Interviewer: The surface this nanobody covers is a helix and neighbouring strands of Rpo5, an RNA polymerase subunit from a Woesearchaeota archaeon.

The target sequence is: MPKTIKIQDHILVPKHVLLTKEEAQALFSKYNITPSQMPMISAKDPAIKELNAEVGDVIKVLRNSQTEKDAVFFRIVKAD

The starting nanobody, numbered sequentially along its chain, is: QVQLQESGGGSVQAGGSLRLSCVASGSIFSNLSMDWYRQAPGKQRELVAGIFSLGTTYYGDFVKGRFTISRDNAKNTVYLQMDSLKPEDTAVYYCAAYELRTPGSTRSYWGHGTQVTVSS

The two are predicted to dock like this:
């Protein structure tokens, strides 16, 4: 199979972006939330393993949905 | 209410450059992030670039260093400098901003879009 797999990865997998510690703290402070209130994602999840995320890191998820007001959301990295 | 207005689109030949602007108005200039998306006819909308409140940037994989996002908080404005433009960059470009509704959910705000057309 040639490199068409990469194109499918972009279409099928939402973009995941690792926040810096400072950006994550700004999010928590702005919205007065704690890490335990965040939805979680495993550190071993294929969508984020290339980001070298550590437990406690925050991930921004950008969906490619065709619907209006597509969810951008945040998850915290958890241990398995 | 947050309102976003894009500008700077237009027609350019391949290899050319354009600079898009997105001005935010209303009571919320997003402190989470602001993003640029694009959508060509018949295709799904895709991320071009984004910038977090403290200046950290990220890009869609197709950008590969050709575009640069920046923000000027004093003007409530986010910019997208687009260099080395290709015909496949032809699309409507949208600015988006977000606010957190709950820890697991956001509300999105979108501009009306600006057309970019790159001719070969």
């Amino acid at each position: 199979m040639p490199k068409t797999i990469k194109i499918q990865d972009h279409i099928l997998v939402p973009k995941h972006v690792l926040l810096t510690k400072e950006e994550a703290q700004a999010l928590f402070s702005k919205y007065n939330i704690t890490p335990s209130q965040m939805p979680m994602i495993s550190a071993k999840d294929p969508a984020i393993k290339e980001l070298n995320a550590e437990v406690g890191d925050v991930i921004k998820v950008l969906r490619n949905s065709q619907t209006e007001k597509d969810a951008v959301f945040f998850r915290i990295v958890k241990a398995d | 209410q947050v309102q976003l207005q894009e500008s700077g689109g237009g027609s350019v030949q391949a290899g050319g450059s354009l600079r898009l602007s997105c001005v935010a108005s209303g009571s919320i200039f997003s402190n989470l992030s602001m993003d640029w998306y694009r959508q060509a006819p018949g295709k799904q909308r895709e991320l071009v670039a984004g910038i977090f409140s403290l200046g950290t940037t990220y890009y869609g994989d197709f950008v590969k260093g050709r575009f640069t996002i920046s923000r000027d908080n004093a003007k409530n404005t986010v910019y997208l400098q687009m260099d080395s433009l290709k015909p496949e960059d032809t699309a409507v470009y949208y600015c988006a901003a977000y606010e957190l509704r709950t820890p697991g959910s956001t509300r999105s705000y979108w501009g009306h879009g600006t057309q970019v057309t790159v001719s070969s």

How should we read the comparisons?

Designer: Structures and outcomes alike are computed, not measured, with each change judged by how a predicted interface scores. Every variant is made from, and compared with, the best design so far, the baseline.

Interviewer: Start with L54V in CDR2. The binder's Leu54 lies against target Glu22, Glu23 and Ala26, and its backbone hydrogen-bonds to Glu23.

Designer: The variant scores far below the baseline, and no reliable binding arrangement emerges. Valine is shorter and branches next to the backbone, so it may fit this helix surface poorly.

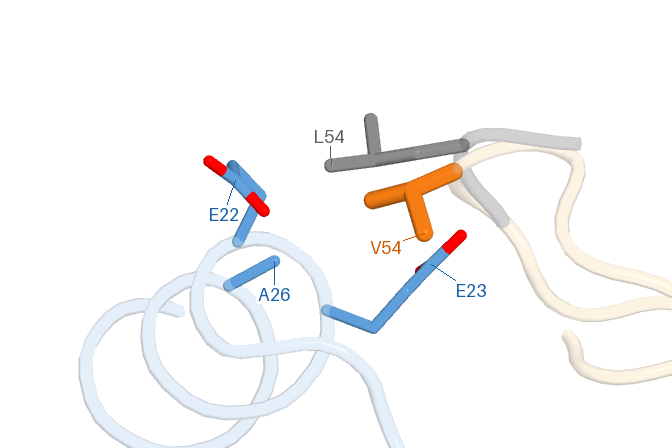
L54V is overlaid on the earlier pose by target Glu22, Glu23 and Ala26, with the old side chain gray, the new orange and target residues blue. Only one of the repeated predictions is pictured each time, with dashes for its possible hydrogen bonds; the description keeps to bonds found in a majority of the models.

Interviewer: What about F52G? That CDR2 phenylalanine covers target Val17, Leu19, Glu23 and Lys60.

Designer: The modelled interface deteriorates sharply, leaving the binder's placement uncertain. Glycine probably leaves a hydrophobic patch uncovered and loosens the loop.

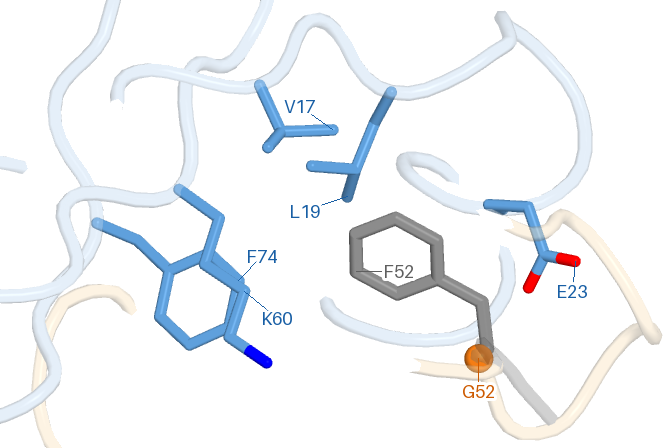
F52G is overlaid on the earlier pose near target Val17, Leu19, Glu23 and Lys60.

Interviewer: And L32N with Y58F? In CDR1, Leu32 touches target Leu27, Tyr31 and Phe74. In CDR2, Tyr58 meets target Val17 and Lys60, hydrogen-bonding to the latter.

Designer: The prediction is about level, so the baseline stays. Asn32 retains only Leu27. Phe58 loses the hydrogen bond but adds target Leu62, and binder Ser30 gains a bond to target Lys30. Gains and losses may cancel.

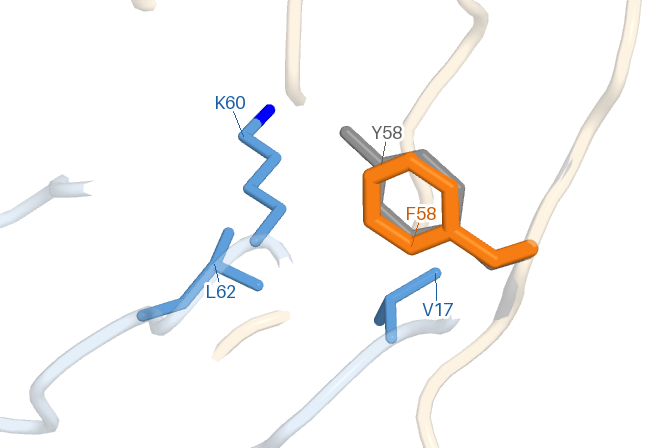
Y58F is shown beside target Val17, Lys60 and Leu62.

Interviewer: Take L54A with S108A. Leu54 rests on the target helix, while Ser108 in CDR3 only grazes target Asp70.

Designer: This pair is far inferior by the score, with no dependable pose. Given the valine result, shortening Leu54 is the likelier cause, though S108A is not tested separately.

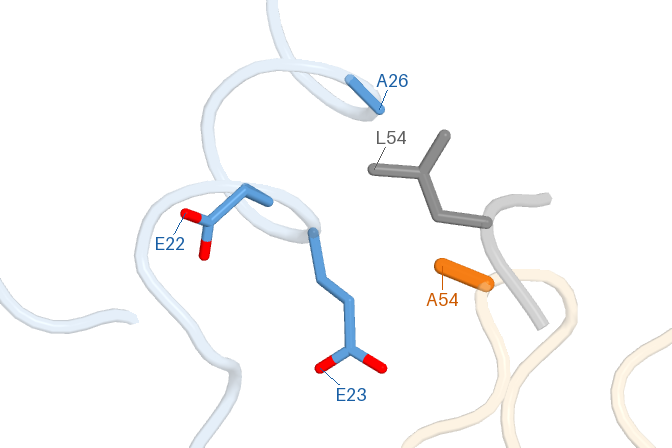
L54A is shown with target Glu22, Glu23 and Ala26.

Interviewer: How does S53L fare? This CDR2 serine hydrogen-bonds to target Glu23.

Designer: It comes out ahead in the prediction and becomes the baseline. Leu53 bonds to Glu23 through its backbone and lies across target Ala26, Leu27 and Lys30. Binder Asn31 and Glu99 gain contacts with target Tyr31, though Leu32 loses its packing. Covering the helix's nonpolar face seems worth more than serine's hydroxyl.

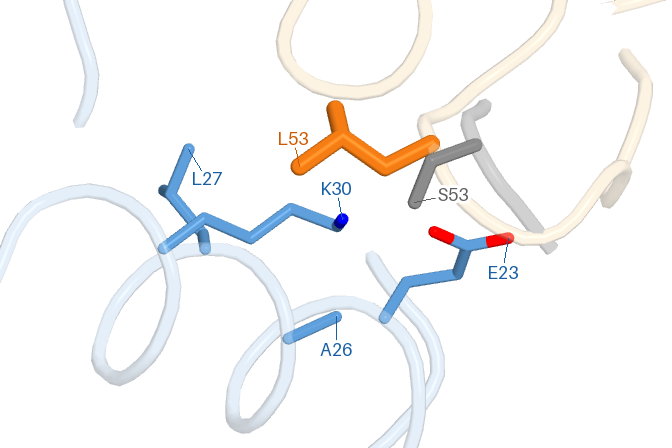
S53L is shown against target Glu23, Ala26, Leu27 and Lys30.

Interviewer: Now T56S with P103K. Thr56 in CDR2 touches target Glu23 and bonds to it through backbone and side chain. Pro103 in CDR3 meets target Ile33, Gln37 and Met38.

Designer: The modelled interface improves, and both substitutions carry forward. Ser56 keeps the Glu23 bonds, adds one to the target's Lys3 backbone and contacts Ile5. Lys103 merely brushes target Gln37 and Pro39, but binder Gly104 now forms a backbone bond with target Phe74, and Leu100 reaches Ile33. Either loop could be settling more closely.

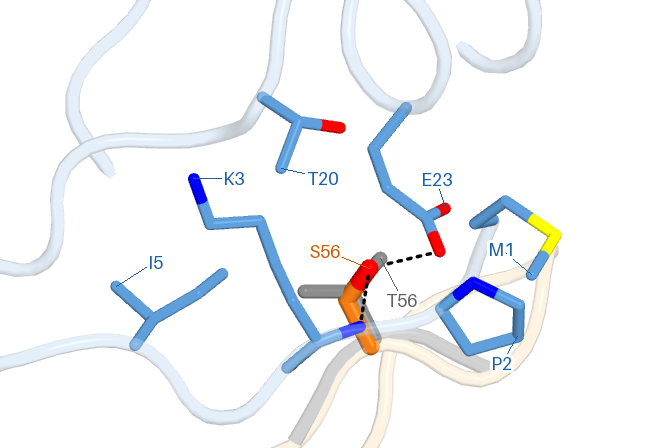
T56S is shown near target Lys3, Ile5 and Glu23.

Interviewer: What of S56Y with G104M? Binder Ser56 bridges target Lys3 and Glu23, and Gly104 has that backbone bond to Phe74.

Designer: The variant falls far behind, and the model cannot place it with confidence. Both substitutions add bulk where the chains approach closely, so either may crowd the interface.

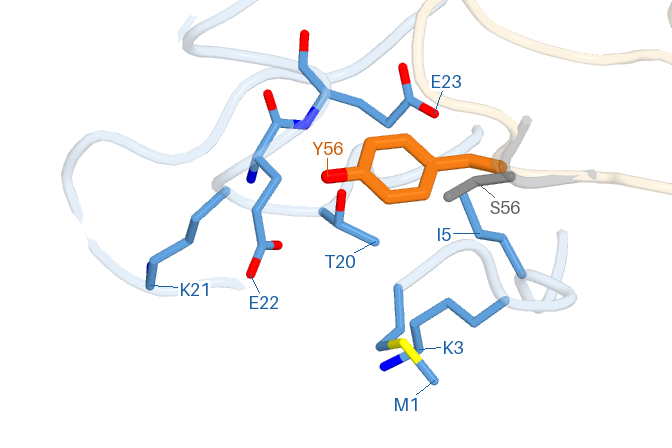
S56Y is overlaid on the earlier pose among target Lys3, Ile5, Thr20 and Glu23.

Interviewer: Consider S30V with L53S. Ser30 in CDR1 hydrogen-bonds to target Lys30, and Leu53 covers target Ala26, Leu27 and Lys30.

Designer: Together they score below the baseline. Val30 has no lasting contact, while Ser53 bonds to Glu23 but gives up the helix packing. That fits leucine's earlier advantage, although the lost Lys30 bond may contribute.

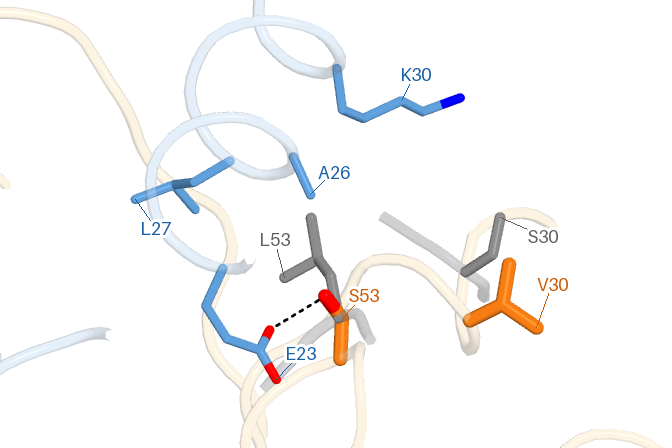
L53S and S30V are shown near target Glu23, Ala26, Leu27 and Lys30.

Interviewer: And S56R, Y59G and E99N together? Binder Ser56 bonds to target Lys3 and Glu23, Tyr59 rests on target Thr4, and Glu99 skims target Tyr31.

Designer: The variant is inferior by a wide margin. Arg56 forms a salt bridge with Glu23 and bonds to the target's Leu18 backbone, and Asn99 bonds to Tyr31. But the Lys3 and Thr4 contacts go, as do Leu53's backbone bond to Glu23 and two contacts from binder Asn31. The new polar links apparently cannot offset a disturbed CDR2.

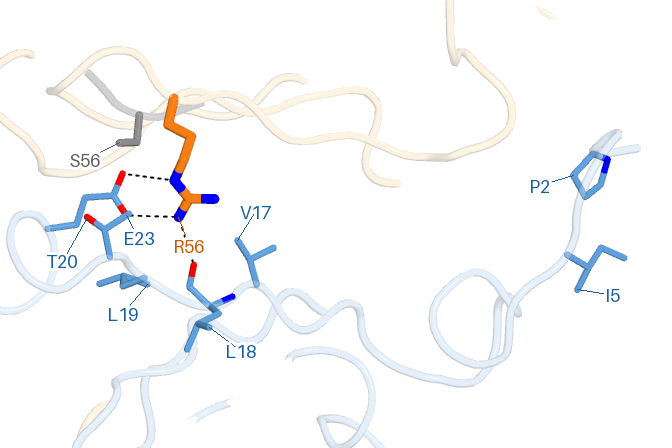
S56R is shown beside target Leu18, Thr20 and Glu23.

Interviewer: What happens with K103P and S105P in CDR3? Lys103 lightly touches target Gln37 and Pro39, and Ser105 is just within reach of Val72 and Phe73.

Designer: The modelled interface deteriorates. Neither proline holds a contact, and binder Gly104 and Thr106 lose their bonds to the backbone of target Phe74 and Val72. Two prolines may stiffen the loop into a shape unsuited to that strand.

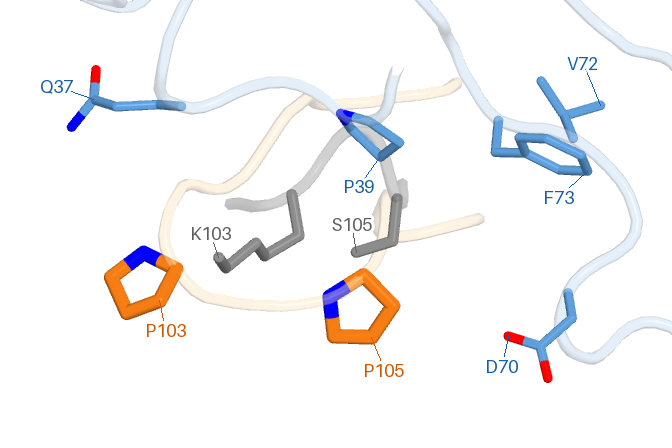
S105P and K103P are shown near target Gln37, Pro39, Val72 and Phe73.

Interviewer: Next come F52L, L53F and G104Y. Binder Phe52 spans target Ile5, Val17, Leu19, Glu23 and Lys60, Leu53 covers the helix, and Gly104 bonds to Phe74.

Designer: This comes out behind in the prediction. Leu52 keeps only Leu19 and Glu23, Phe53 loses Ala26, and Tyr104 trades the Phe74 bond for contact with target Pro39. Any of these losses could matter.

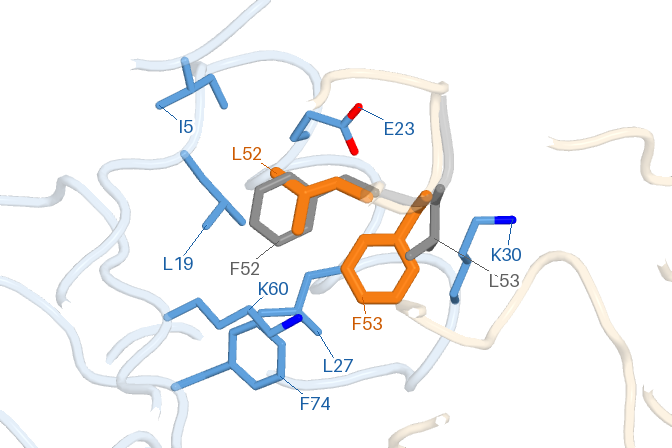
L53F and F52L are shown with target Leu19, Glu23, Leu27 and Lys30.

Interviewer: How about L54Y with G55E? Both binder residues bond to target Glu23 through their backbones, and Leu54 also touches Glu22 and Ala26.

Designer: They score far below the baseline, with no trustworthy pose. Tyrosine may be too large, while glutamate brings negative charge near two target glutamates and removes glycine's freedom to turn.

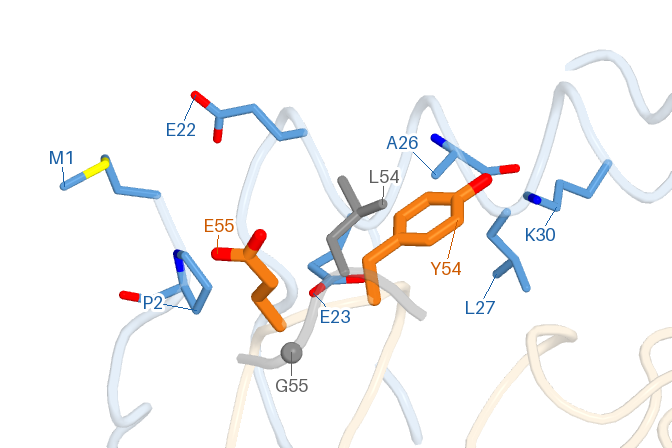
L54Y and G55E are overlaid on the earlier pose by target Glu22, Glu23 and Ala26.

Interviewer: And L100M alone? This CDR3 leucine sits among target Leu27, Tyr31, Ile33 and Phe74.

Designer: The score is essentially unchanged, and leucine stays. Methionine keeps those contacts and adds target Met38, suggesting that this hydrophobic patch accepts more than one shape.

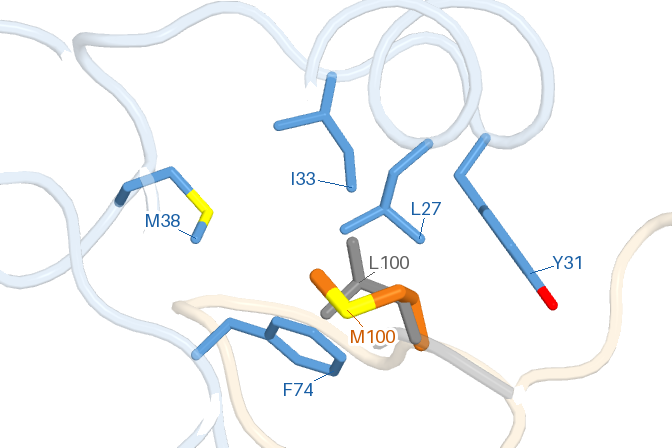
L100M is shown among target Leu27, Tyr31, Ile33, Met38 and Phe74.

Interviewer: Take L53F, L54F and Y58S. The binder's leucines cover the helix, while Tyr58 touches target Ile5, Ile7 and Val17 and bonds to Lys60.

Designer: The modelled interface deteriorates badly, and no clear placement survives. Phe53 retained a pose earlier, so suspicion falls more on crowding at 54 or removal of the ring at 58.

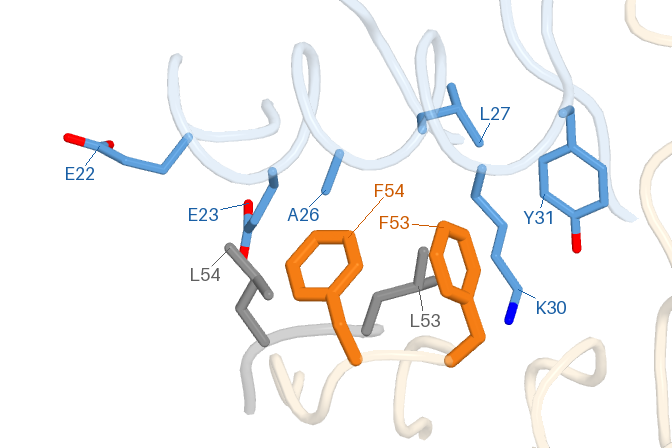
L53F and L54F are shown by target Glu22, Glu23, Ala26, Leu27 and Lys30.

Interviewer: What about M34V, F52L and L100Y? Binder Met34 has no steady target contact, Phe52 covers the patch around target Leu19, and Leu100 meets Leu27, Tyr31, Ile33 and Phe74.

Designer: The variant is superior by the score, and all three enter the baseline. Val34 remains off the interface, Leu52 touches only Leu19 and Glu23, and Tyr100 keeps Tyr31, Ile33 and Phe74. Binder Tyr58 gains target Leu62, but Leu53 loses Ala26. These contacts do not explain the gain, and F52L also appeared in a variant that fell behind, so no single substitution earns the credit.

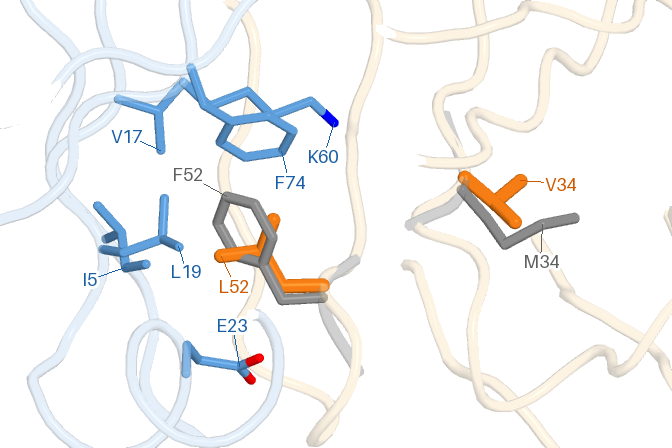
F52L and M34V are shown with target Val17, Leu19, Glu23 and Lys60.

Interviewer: Then N31K in CDR1? Asn31 touches target Lys30 and Tyr31, hydrogen-bonding to both.

Designer: It ties with the baseline, more or less, and is not kept. Lys31 retains the packing and its backbone bond to Tyr31, but the binder's bonds to Lys30 disappear. New contacts from binder Tyr100 to target Tyr31 and Met38 may compensate.

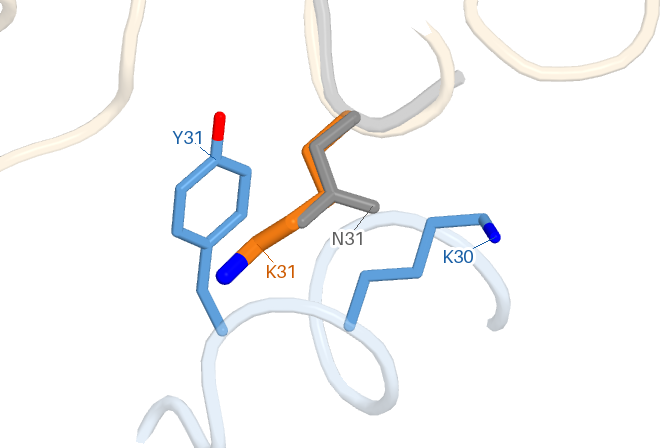
N31K is shown beside target Lys30 and Tyr31.

Interviewer: And L52Y with L53V? Binder Leu52 touches target Leu19 and Glu23, while Leu53 meets Leu27 and Lys30 and bonds to Glu23.

Designer: The pair comes out far behind, without a credible pose. Phenylalanine fitted at 52, so a ring alone is an unlikely explanation. Tyrosine's hydroxyl or valine's shorter, branched shape could be responsible.

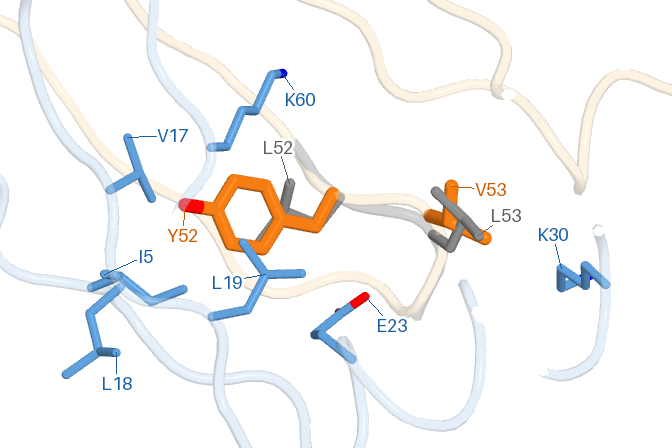
L53V and L52Y are overlaid on the earlier pose near target Leu19, Glu23 and Lys30.

Interviewer: What do L52M and G104S do? Binder Leu52 lies against target Leu19 and Glu23, and Gly104 bonds to the Phe74 backbone.

Designer: The variant scores below the baseline. Met52 adds target Lys60, and Ser104 keeps the backbone bond while adding another bond to Phe74 and contact with Pro39. Binder Tyr58 loses Leu62, but otherwise the contacts offer little explanation.

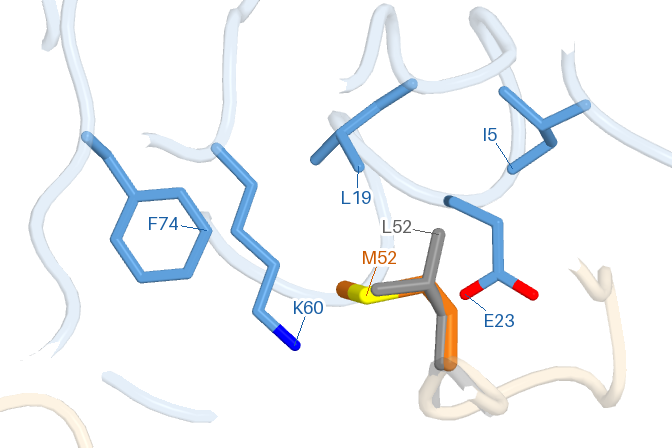
L52M is shown near target Leu19, Glu23 and Lys60.

Interviewer: Which design is best overall?

Designer: The one carrying M34V, F52L, S53L, T56S, L100Y and P103K. It scores far above the start, with a confidently predicted interface.

Its sequence is: QVQLQESGGGSVQAGGSLRLSCVASGSIFSNLSVDWYRQAPGKQRELVAGILLLGSTYYGDFVKGRFTISRDNAKNTVYLQMDSLKPEDTAVYYCAAYEYRTKGSTRSYWGHGTQVTVSS

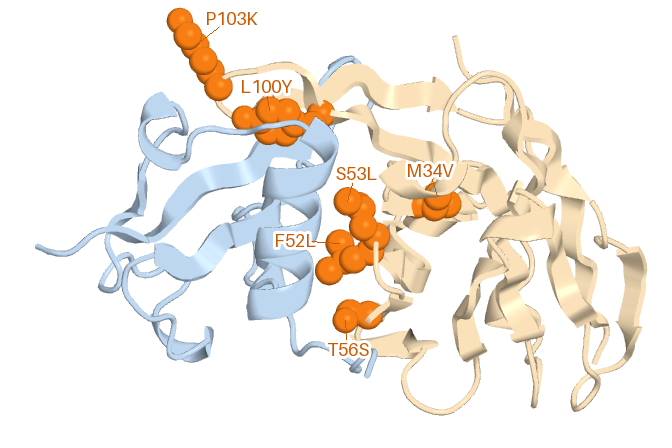
The final complex shows the target in pale blue and the binder in pale orange, with side chains that differ from the start as orange spheres.

Interviewer: So what does this target want from a binder?

Designer: The predictions favor a CDR2 wrapped around target Glu23, bonding to it through the backbone of binder residues 53 to 56. They favor leucine at 53 and 54 against the helix, glycine at 55, a small hydroxyl side chain at 56, and leucine or phenylalanine at 52 over target Leu19. A ring at 58 covers the nearby hydrophobic surface, while binder Ser33 and Asp35 pair with target Lys60.

In CDR3, they favor a large, mostly nonpolar residue at 100 against target Tyr31, Ile33 and Phe74, with Gly104 and Thr106 bonding to the strand's backbone.

They argue against emptying position 52 or replacing Leu54, where every variant tried scores far lower. Bulk at 56, any side chain at 104 and paired prolines in CDR3 also look unfavorable, although those appear only in combined substitutions. Extra contacts alone do not assure a better predicted interface.